Shaping a nanobody against a fungal kinase-domain protein

The surface this nanobody covers is a helical stretch of its target, flanked by loops that carry an exposed tryptophan and several arginines. The target is a fungal-type protein kinase domain-containing protein from Aspergillus brasiliensis, and the sequence may represent just one domain. All structures and binding effects described here are predicted by computer, and none was measured at the bench.

Target sequence: MAAQPVSVFARHVTLFSALTAIKPDSTVSPVSILWMNTCVAFFPLLSGFKIASKEVVWREDKELDCVALQVAMLEPAPESLHQNTVPSERLVFVVQCRSPEKDTPAEWKLAEDQLLAYCVGNTNGTRRTFAATAIGTRVKFWRYDRPTLTPLMEDDKTYDLLDGTASYEVEQCLNYIRENSWTGAQNGTDLS

Starting nanobody (VHH): QVQLQESGGGLVQAGGSLRLSCAGSGRTSSLYNMAWFRQAPGKEREFVSSIDLSDGETVYRDSVKGRFTIARDNAANAVYLQMNSLKPEDTAVYYCAANEPGDGFSYWGQGTQVTVSS

Predicted complex (target, then binder):
């Protein structure tokens, strides 16, 4: 690198503020705030993306312990926007957020299984999408291609956003996901 | 509007087998997937397996692949979970779940206890 690359997580005041708000004893909320703002930054509305959050509760007696962020994309380059025509939509990226206390090997494995279940049970029977697990300040990227969930990046690696090299690699991965959103996604109803 | 009822749980020795059943009633024609989850005491509910009701495609968590088989009864909206080579770690309440297109798993049964003794 000619200059030490500074990721968006360090050079952009809003994302830096959201990242540094995550403390070891934080709930899921600061993690989801970071990732909502990250998704807004990388998947803008004016480029055809819609972002939603969904609280995910897997136990009836448990407080909220996971937030999922959904990035959907409308069909690119509609030749005309007709009032009676609804554009196709695909779920292109999912971020499953968990509190920093879950940053243990056992909890990372559980999070992988829960992400798989989320993709299986989600919008239009999603068949392909990009995904991420975000626990505290660490993130891991996935490719969902039903019925499998495989690491998107080499060597099953997690990335700590507090590390400048890792956060730069995360920024590059998010750029890749954005650039490959439509072709990297498929709904169950799109089979032909 | 959809009700799910599990059955077939019980006590079994390690290495043994059980077959769980989930019967759906109500407006079951709108369902897209049926799935099994499980929850051990003090732990989060975890995904076990699912089956796509339109094409029969199955999904399994890694720890049960090769030991568990999910299958649909062709004559009814019922699913089965054949559990072979059971381990004490499989001890949990097993829940049947289902979803409609565009929804996460929103229909849940009451659960059936599976206990695997060593």
């Amino acid at each position: 690198m000619a200059a030490q690359p500074v990721s968006v997580f360090a050079r952009h005041v809003t994302l830096f503020s959201a990242l540094t708000a995550i403390k070891p004893d934080s709930t899921v909320s600061p993690v989801s705030i970071l990732w909502m703002n990250t998704c807004v930054a990388f998947f803008p509305l004016l480029s055809g993306f819609k972002i939603a959050s969904k609280e995910v509760v897997w136990r009836e007696d448990k407080e909220l312990d996971c937030v999922a962020l959904q990035v959907a994309m409308l069909e690119p380059a509609p030749e005309s926007l007709h009032q009676n025509t609804v554009p196709s939509e695909r779920l292109v990226f999912v971020v499953q957020c968990r509190s920093p206390e879950k940053d243990t090997p056992a909890e990372w494995k559980l999070a992988e299984d829960q992400l798989l279940a989320y993709c299986v049970g989600n919008t239009n029977g999603t068949r392909r999408t990009f995904a991420a697990t975000a626990i505290g300040t660490r993130v891991k990227f996935w490719r969902y291609d039903r019925p499998t969930l495989t690491p998107l990046m080499e060597d099953d690696k997690t990335y700590d956003l507090l590390d400048g090299t890792a956060s730069y690699e995360v920024e590059q991965c998010l750029n890749y996901i954005r650039e490959n959103s439509w072709t990297g996604a498929q709904n169950g109803t799109d089979l032909s | 509007q959809v009700q799910l009822q599990e059955s077939g749980g019980g006590l079994v020795q390690a290495g043994g087998s059980l077959r769980l059943s989930c019967a759906g009633s109500g407006r079951t024609s709108s369902l897209y997937n049926m799935a099994w989850f499980r929850q051990a005491p003090g732990k989060e509910r975890e995904f076990v397996s699912s089956i796509d009701l339109s094409d029969g495609e199955t999904v399994y968590r890694d720890s049960v692949k090769g030991r568990f088989t999910i299958a649909r009864d062709n004559a009814a909206n019922a699913v089965y979970l054949q559990m072979n080579s059971l381990k004490p770690e499989d001890t949990a309440v097993y829940y049947c779940a289902a979803n409609e297109p565009g929804d996460g798993f929103s229909y849940w049964g009451q659960g059936t206890q599976v206990t695997v003794s060593s």

Residues are numbered sequentially along each chain, with no antibody numbering scheme. At the start, the binder's CDR3 lies against target Val120 and Gly121, while acidic CDR2 residues face target Arg127 and Arg146. Its framework covers target Trp58 and the earlier part of the helix. Every swap is in the binder, and each mutant is compared with the parent, meaning the best design so far.

What does Gly104Leu do in CDR3? It is predicted to be very harmful. The glycine's backbone forms a hydrogen bond with the backbone of target Gly121, whereas the mutant cannot be placed reliably on the target. Such a close approach of main chains probably leaves little room for a side chain.

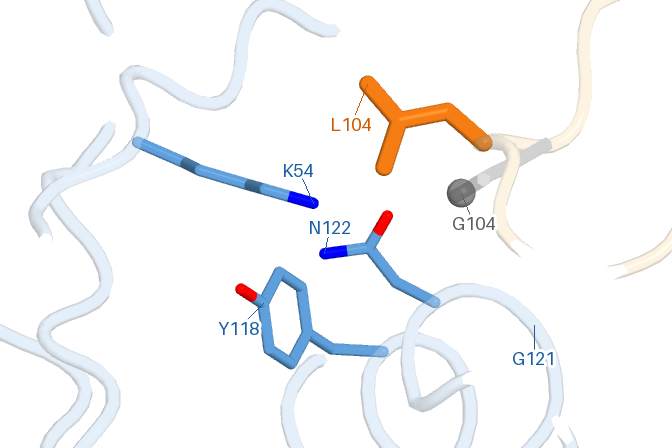
Gly104Leu beside target Lys54, Gly121 and Asn122, with the old side chain in gray, the new one in orange and target residues in blue. Throughout, dashed lines are the polar contacts of just the one model drawn; some don't hold up in repeat predictions, and the text doesn't count them.

How does Val59Ile fare in CDR2? It is predicted to be harmless but no real help, so the parent stays. Valine rests against target Leu116, Val120 and Pro147, and isoleucine keeps Leu116 and Pro147 but loses Val120. Elsewhere, the backbone of binder Arg45 gains a hydrogen bond to target Gln114, which may offset the loss.

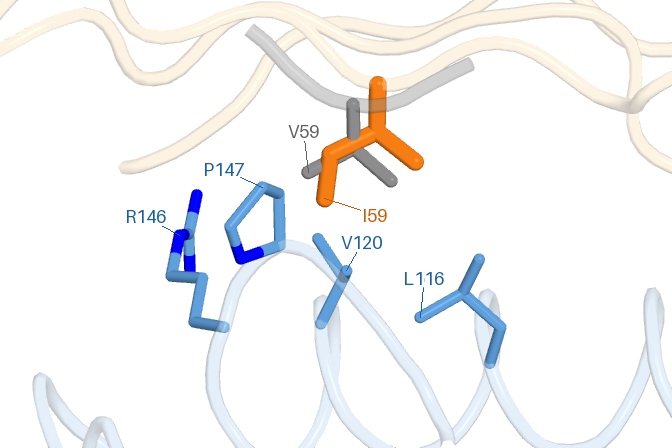
Val59Ile among target Leu116, Val120, Arg146 and Pro147.

What if Glu57Asp shortens an acidic CDR2 side chain? The modelled interaction gets stronger, and this mutant becomes the parent. Glutamate forms salt bridges with target Arg127 and Arg146 and also lies against Arg146. Aspartate gives up that packing but keeps the bridges. A shorter, less flexible side chain may pay less to hold the same charge in place.

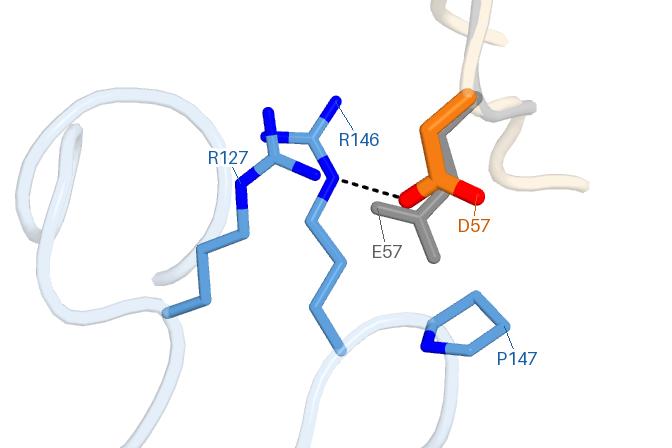
Glu57Asp with target Arg127, Arg146 and Pro147.

What follows from Tyr32Glu in CDR1? It is predicted to boost binding and is carried forward. Tyrosine leans on target Asn124 and hydrogen-bonds to the backbone there and at Gly125. Glutamate retains only the Gly125 bond, and binder Gly102 also loses its backbone bond to target Asn124. These losses do not explain the gain, though a negative charge may suit a loop that carries target Arg127.

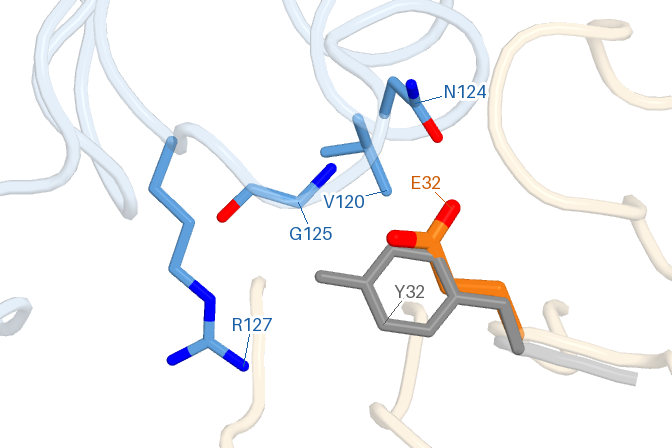
Tyr32Glu near target Asn124, Gly125 and Arg127.

How does CDR3 respond to Pro101Tyr? The swap is predicted to weaken binding. Either residue only grazes target Asn124, but backbone hydrogen bonds shift elsewhere. Binder Gly102 trades target Lys54 for Asn124, and binder Arg45 loses its bonds to target Trp58 and Gln114. Proline's rigid ring may matter for the shape of the loop.

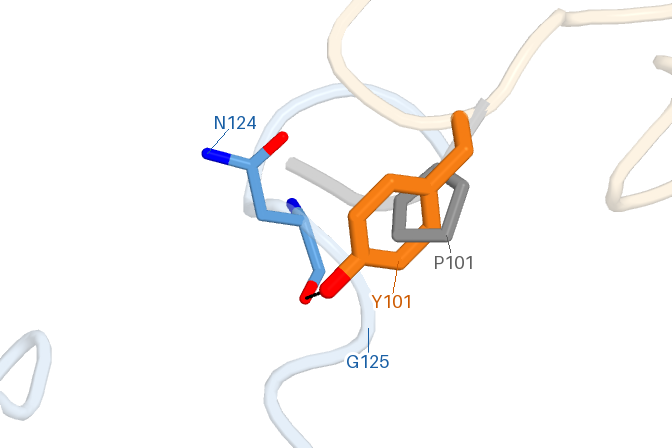
Pro101Tyr next to target Asn124 and Gly125.

What happens when Ser50Thr and Gly102Asp come together? The modelled interaction gets much weaker. In the parent, Ser50 sits at the fringe of target Val120 and Arg146, and the Gly102 backbone bonds to target Lys54. The mutant has no dependable bound arrangement. Both swaps add bulk, but their effects cannot be separated here.

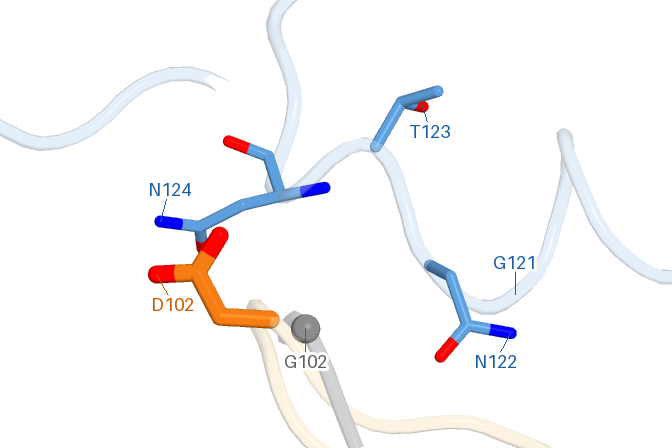
Gly102Asp, overlaid on the parent's pose, with target Gly121, Asn122, Thr123 and Asn124.

What does Val59Ile do now that the parent has Asp57 and Glu32? This time it is predicted to diminish binding. Valine contacts target Leu116, Val120, Arg146 and Pro147, and isoleucine again loses only Val120, now with no new bond elsewhere. Valine seems the closer fit, and the effect of a swap can depend on the design it enters.

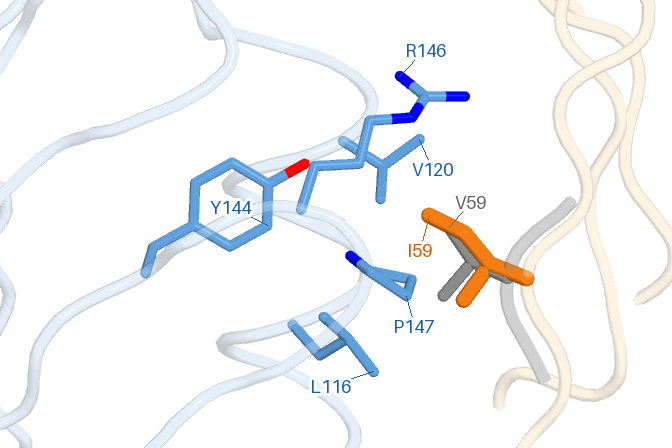
Val59Ile surrounded by target Leu116, Val120, Tyr144, Arg146 and Pro147.

Where does pairing Glu32Asp with Ile51Lys lead? The pair is predicted to be harmful. Aspartate loses glutamate's bond to the backbone of target Gly125 and merely brushes Thr123. Isoleucine has a faint contact with target Arg146, while lysine finds no lasting partner. Binder Trp108 gains packing against target Trp58, but hydrogen bonds vanish between binder Asn33 and target Arg146 and between binder Arg45 and target Trp58. Shorter reach, a positive charge near the target's arginines, or both could be responsible.

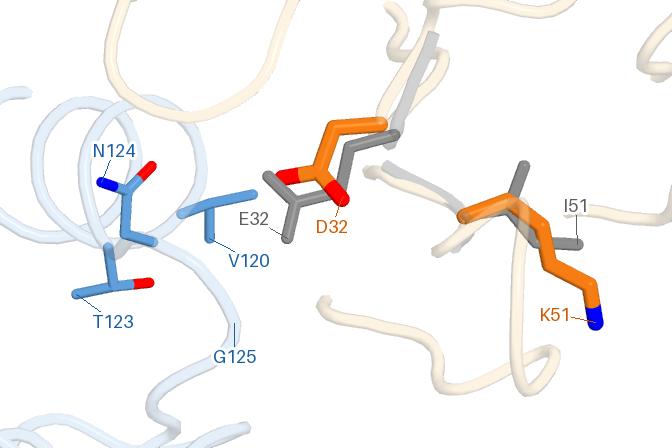
Glu32Asp and Ile51Lys with target Val120, Thr123, Asn124 and Gly125.

What comes of Ser50Pro in CDR2? The modelled interaction gets weaker. Proline settles against target Val120, which serine hardly reaches, and binder Phe47 picks up target Leu116. However, binder Val59 loses its hold on those same target residues. The new contacts seem to displace more useful ones.

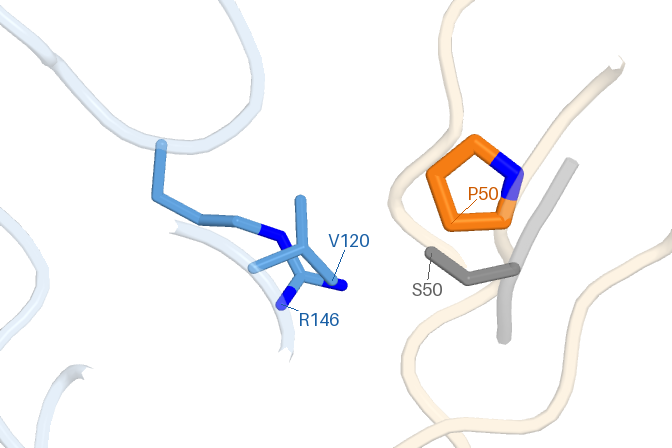
Ser50Pro beside target Val120 and Arg146.

How do Ile51Lys and Phe105Tyr fare together? They are predicted to weaken binding greatly. The parent's Ile51 skims target Arg146, and its Phe105 ring lies over target Val120 and Gly121. No trustworthy complex emerges for the mutant. Tyrosine's hydroxyl may be awkward to bury, but lysine has also appeared in another unfavorable pair, so neither can take the blame alone.

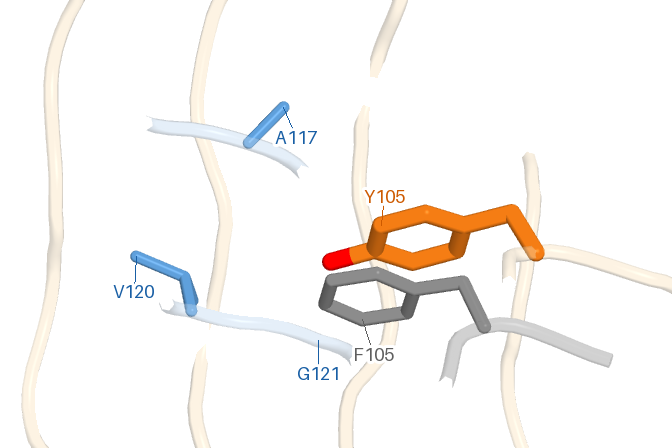
Phe105Tyr with target Ala117, Val120 and Gly121.

What is the effect of Asn99Leu in CDR3? It is predicted to be severely harmful, and the mutant's position on the target becomes uncertain. Asparagine both touches target Gly121 and hydrogen-bonds to its backbone. Leucine is similar in size but has no amide, which suggests that the polar bond matters here.

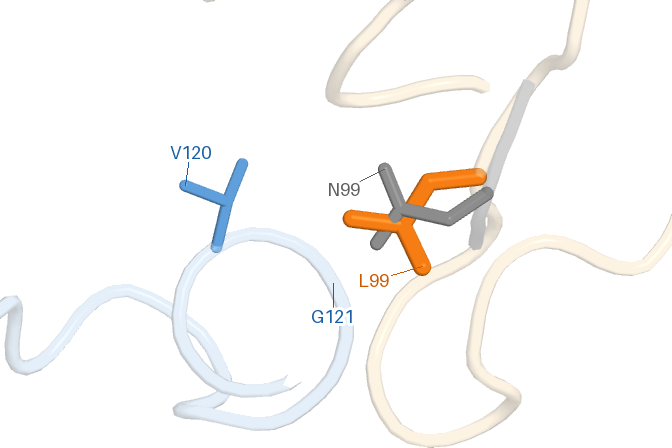
Asn99Leu, superimposed on the parent's pose, near target Val120 and Gly121.

What about changing the ring with Phe105His? This swap is predicted to diminish binding sharply. Phenylalanine covers target Val120 and Gly121, while the histidine mutant yields no convincing placement. A glycine in a helix leaves a flat patch, which a smaller, more polar ring probably covers poorly.

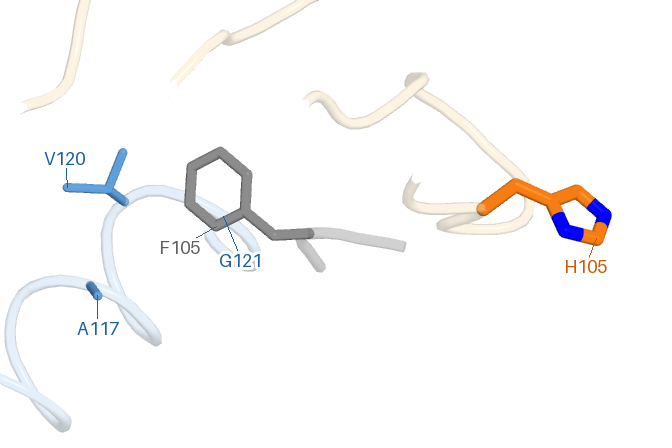
Phe105His, set onto the parent's pose, with target Ala117, Val120 and Gly121.

What do Ser50Ala and Asp103Phe do in combination? They are predicted to strengthen binding, and both pass into the new parent. Their own contacts are faint before and after: binder position 50 stays near target Val120 but leaves Arg146, and position 103 stays near target Gly121 and Asn122 but leaves Lys54. Binder Phe47 now reaches target Leu116, and binder Asp57 exchanges its salt bridge with target Arg127 for a backbone bond to Arg146. Backbone bonds from binder Arg45 to target Gln114 and from binder Gly102 to target Lys54 disappear. The interface may settle into a better fit, but neither swap can be credited individually.

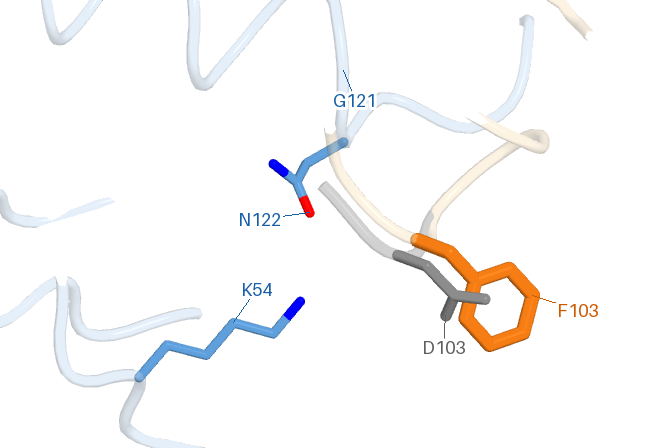
Asp103Phe near target Lys54, Gly121 and Asn122.

How does this parent take Asp57Glu with Asn99Tyr? The modelled interaction gets far weaker. Asp57 holds target Arg146 through its charge and its backbone, and Asn99 bonds to target Gly121, but the mutant has no reliable binding geometry. Both swaps are plausible causes, since glutamate was the less favored acid earlier and tyrosine, like leucine, removes the amide at position 99.

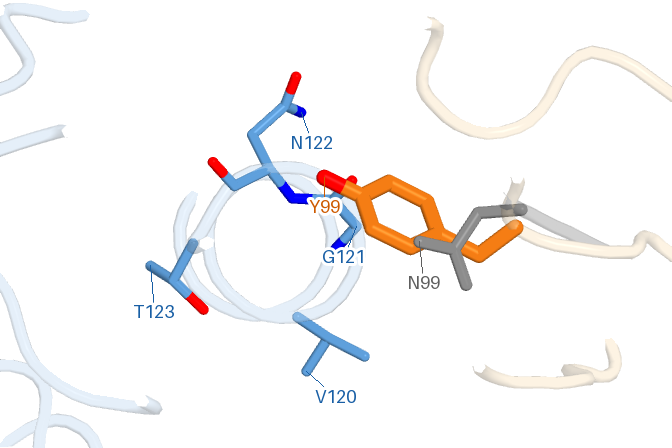
Asn99Tyr, overlaid on the parent's pose, with target Val120, Gly121, Asn122 and Thr123.

What results from Asp57Trp plus Gly102Gln? This mutant is predicted to bind much more weakly. Tryptophan lies against target Arg146 and Pro147, giving up aspartate's salt bridge and backbone bond. Glutamine presses on target Asn124, which glycine only skirts. Binder Asp52 and Asp55 now pair with target Arg146, and binder Arg45 meets target Arg59, yet binder Asn33 and Val59 lose their contacts with Arg146. The added packing apparently cannot make up for disturbing CDR2, CDR3 or both.

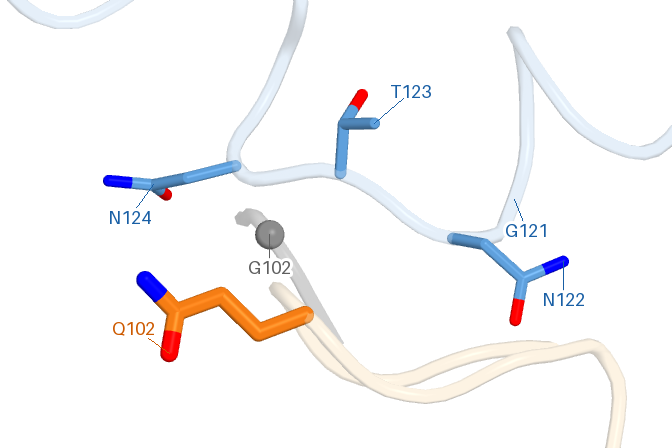
Gly102Gln alongside target Gly121, Asn122, Thr123 and Asn124.

What does Gly102Asp do by itself? It is predicted to be very harmful. Glycine makes only glancing contact with target Lys54, Gly121, Asn122 and Asn124. Aspartate rests on target Asn124 and hydrogen-bonds to it, and binder Asp57 regains its bridge to target Arg127. However, the backbone bond between binder Gly104 and target Gly121 is lost. Every mutant with a side chain at position 102 has fared badly, suggesting that glycine lets this loop seat itself.

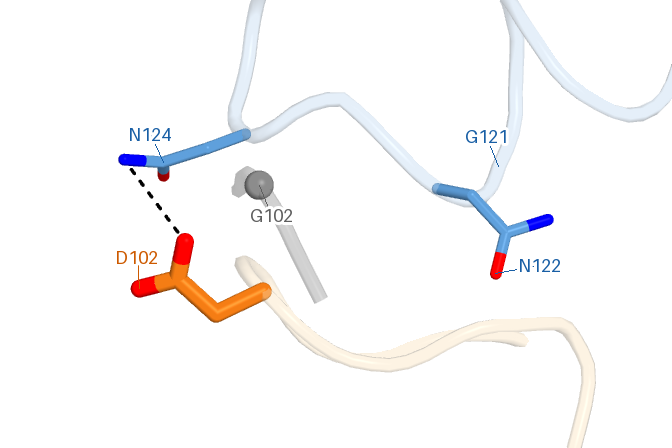
Gly102Asp with target Gly121, Asn122 and Asn124.

How do the neighboring swaps Phe103Leu and Gly104Ala turn out? They are predicted to weaken binding by a wide margin. Gly104 bonds through its backbone to target Gly121 and Asn122, which alanine scarcely contacts. Leucine takes over the Gly121 backbone bond, where phenylalanine made only light contact, and binder Asn99 loses its packing there. Given the Gly104Leu result, crowding at position 104 is a likely cause, although this pair does not isolate it.

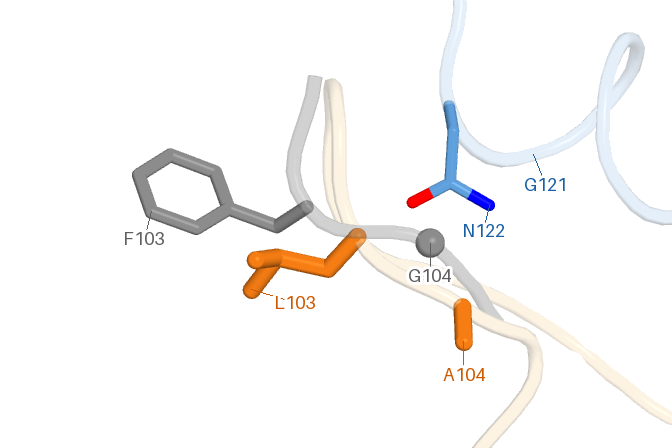
Phe103Leu and Gly104Ala beside target Gly121 and Asn122.

What does the larger ring of Phe105Trp bring? Predicted binding is essentially unchanged, and the parent is kept. Like phenylalanine, tryptophan covers target Val120 and Gly121, and it adds a hydrogen bond to the backbone of target Ala117 without evident benefit. Set beside histidine, this suggests that a broad, mostly nonpolar face is what counts.

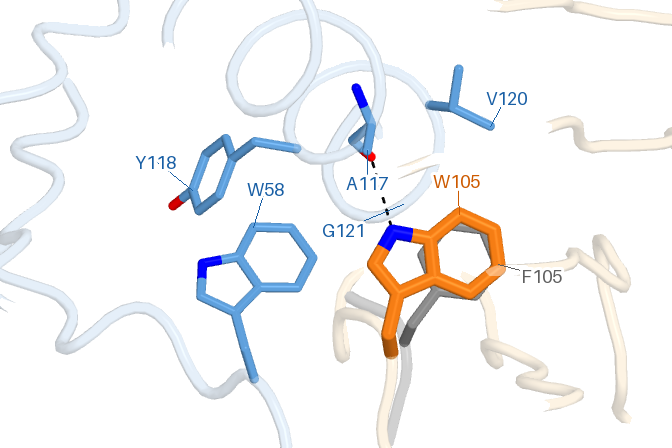
Phe105Trp among target Trp58, Ala117, Tyr118, Val120 and Gly121.

The best design overall carries Tyr32Glu, Ser50Ala, Glu57Asp and Asp103Phe. It is predicted to bind far better than the starting nanobody, and its interface is modelled with confidence.

Final nanobody: QVQLQESGGGLVQAGGSLRLSCAGSGRTSSLENMAWFRQAPGKEREFVSAIDLSDGDTVYRDSVKGRFTIARDNAANAVYLQMNSLKPEDTAVYYCAANEPGFGFSYWGQGTQVTVSS

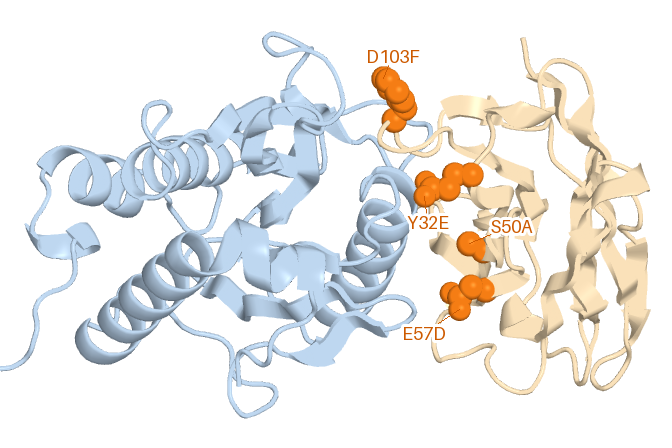
The final complex, with the target in pale blue, the binder in pale orange and the side chains that differ from the start as orange spheres.

For this target, the predictions favor a CDR3 that fits closely against target Val120 and Gly121. That means an amide at binder position 99 to bond with the target backbone, glycines at 102 and 104, and a large hydrophobic ring at 105, either phenylalanine or tryptophan.

Around target Arg127 and Arg146, they favor an acidic binder surface, with aspartate at 57 alongside the unvaried Asp52 and Asp55. Glutamate suits binder position 32, valine at 59 fits the adjoining hydrophobic patch, and Ala50 and Phe103 are supported only as a pair. Other binder residues carry the modelled interface but were never swapped: Asn33 supplies hydrogen bonds, Phe37, Arg45 and Phe47 together cover target Trp58, Leu116 and Ala117, and the binder's Glu44, Arg61 and Asp62 form salt bridges.

The predictions argue against adding side chains at binder positions 102 and 104, removing the amide at 99, or placing histidine at 105. They also disfavor proline at 50, tyrosine at 101 and, less certainly, lysine at 51. A new contact appears to be worth little if it disturbs the close backbone fit at target Gly121.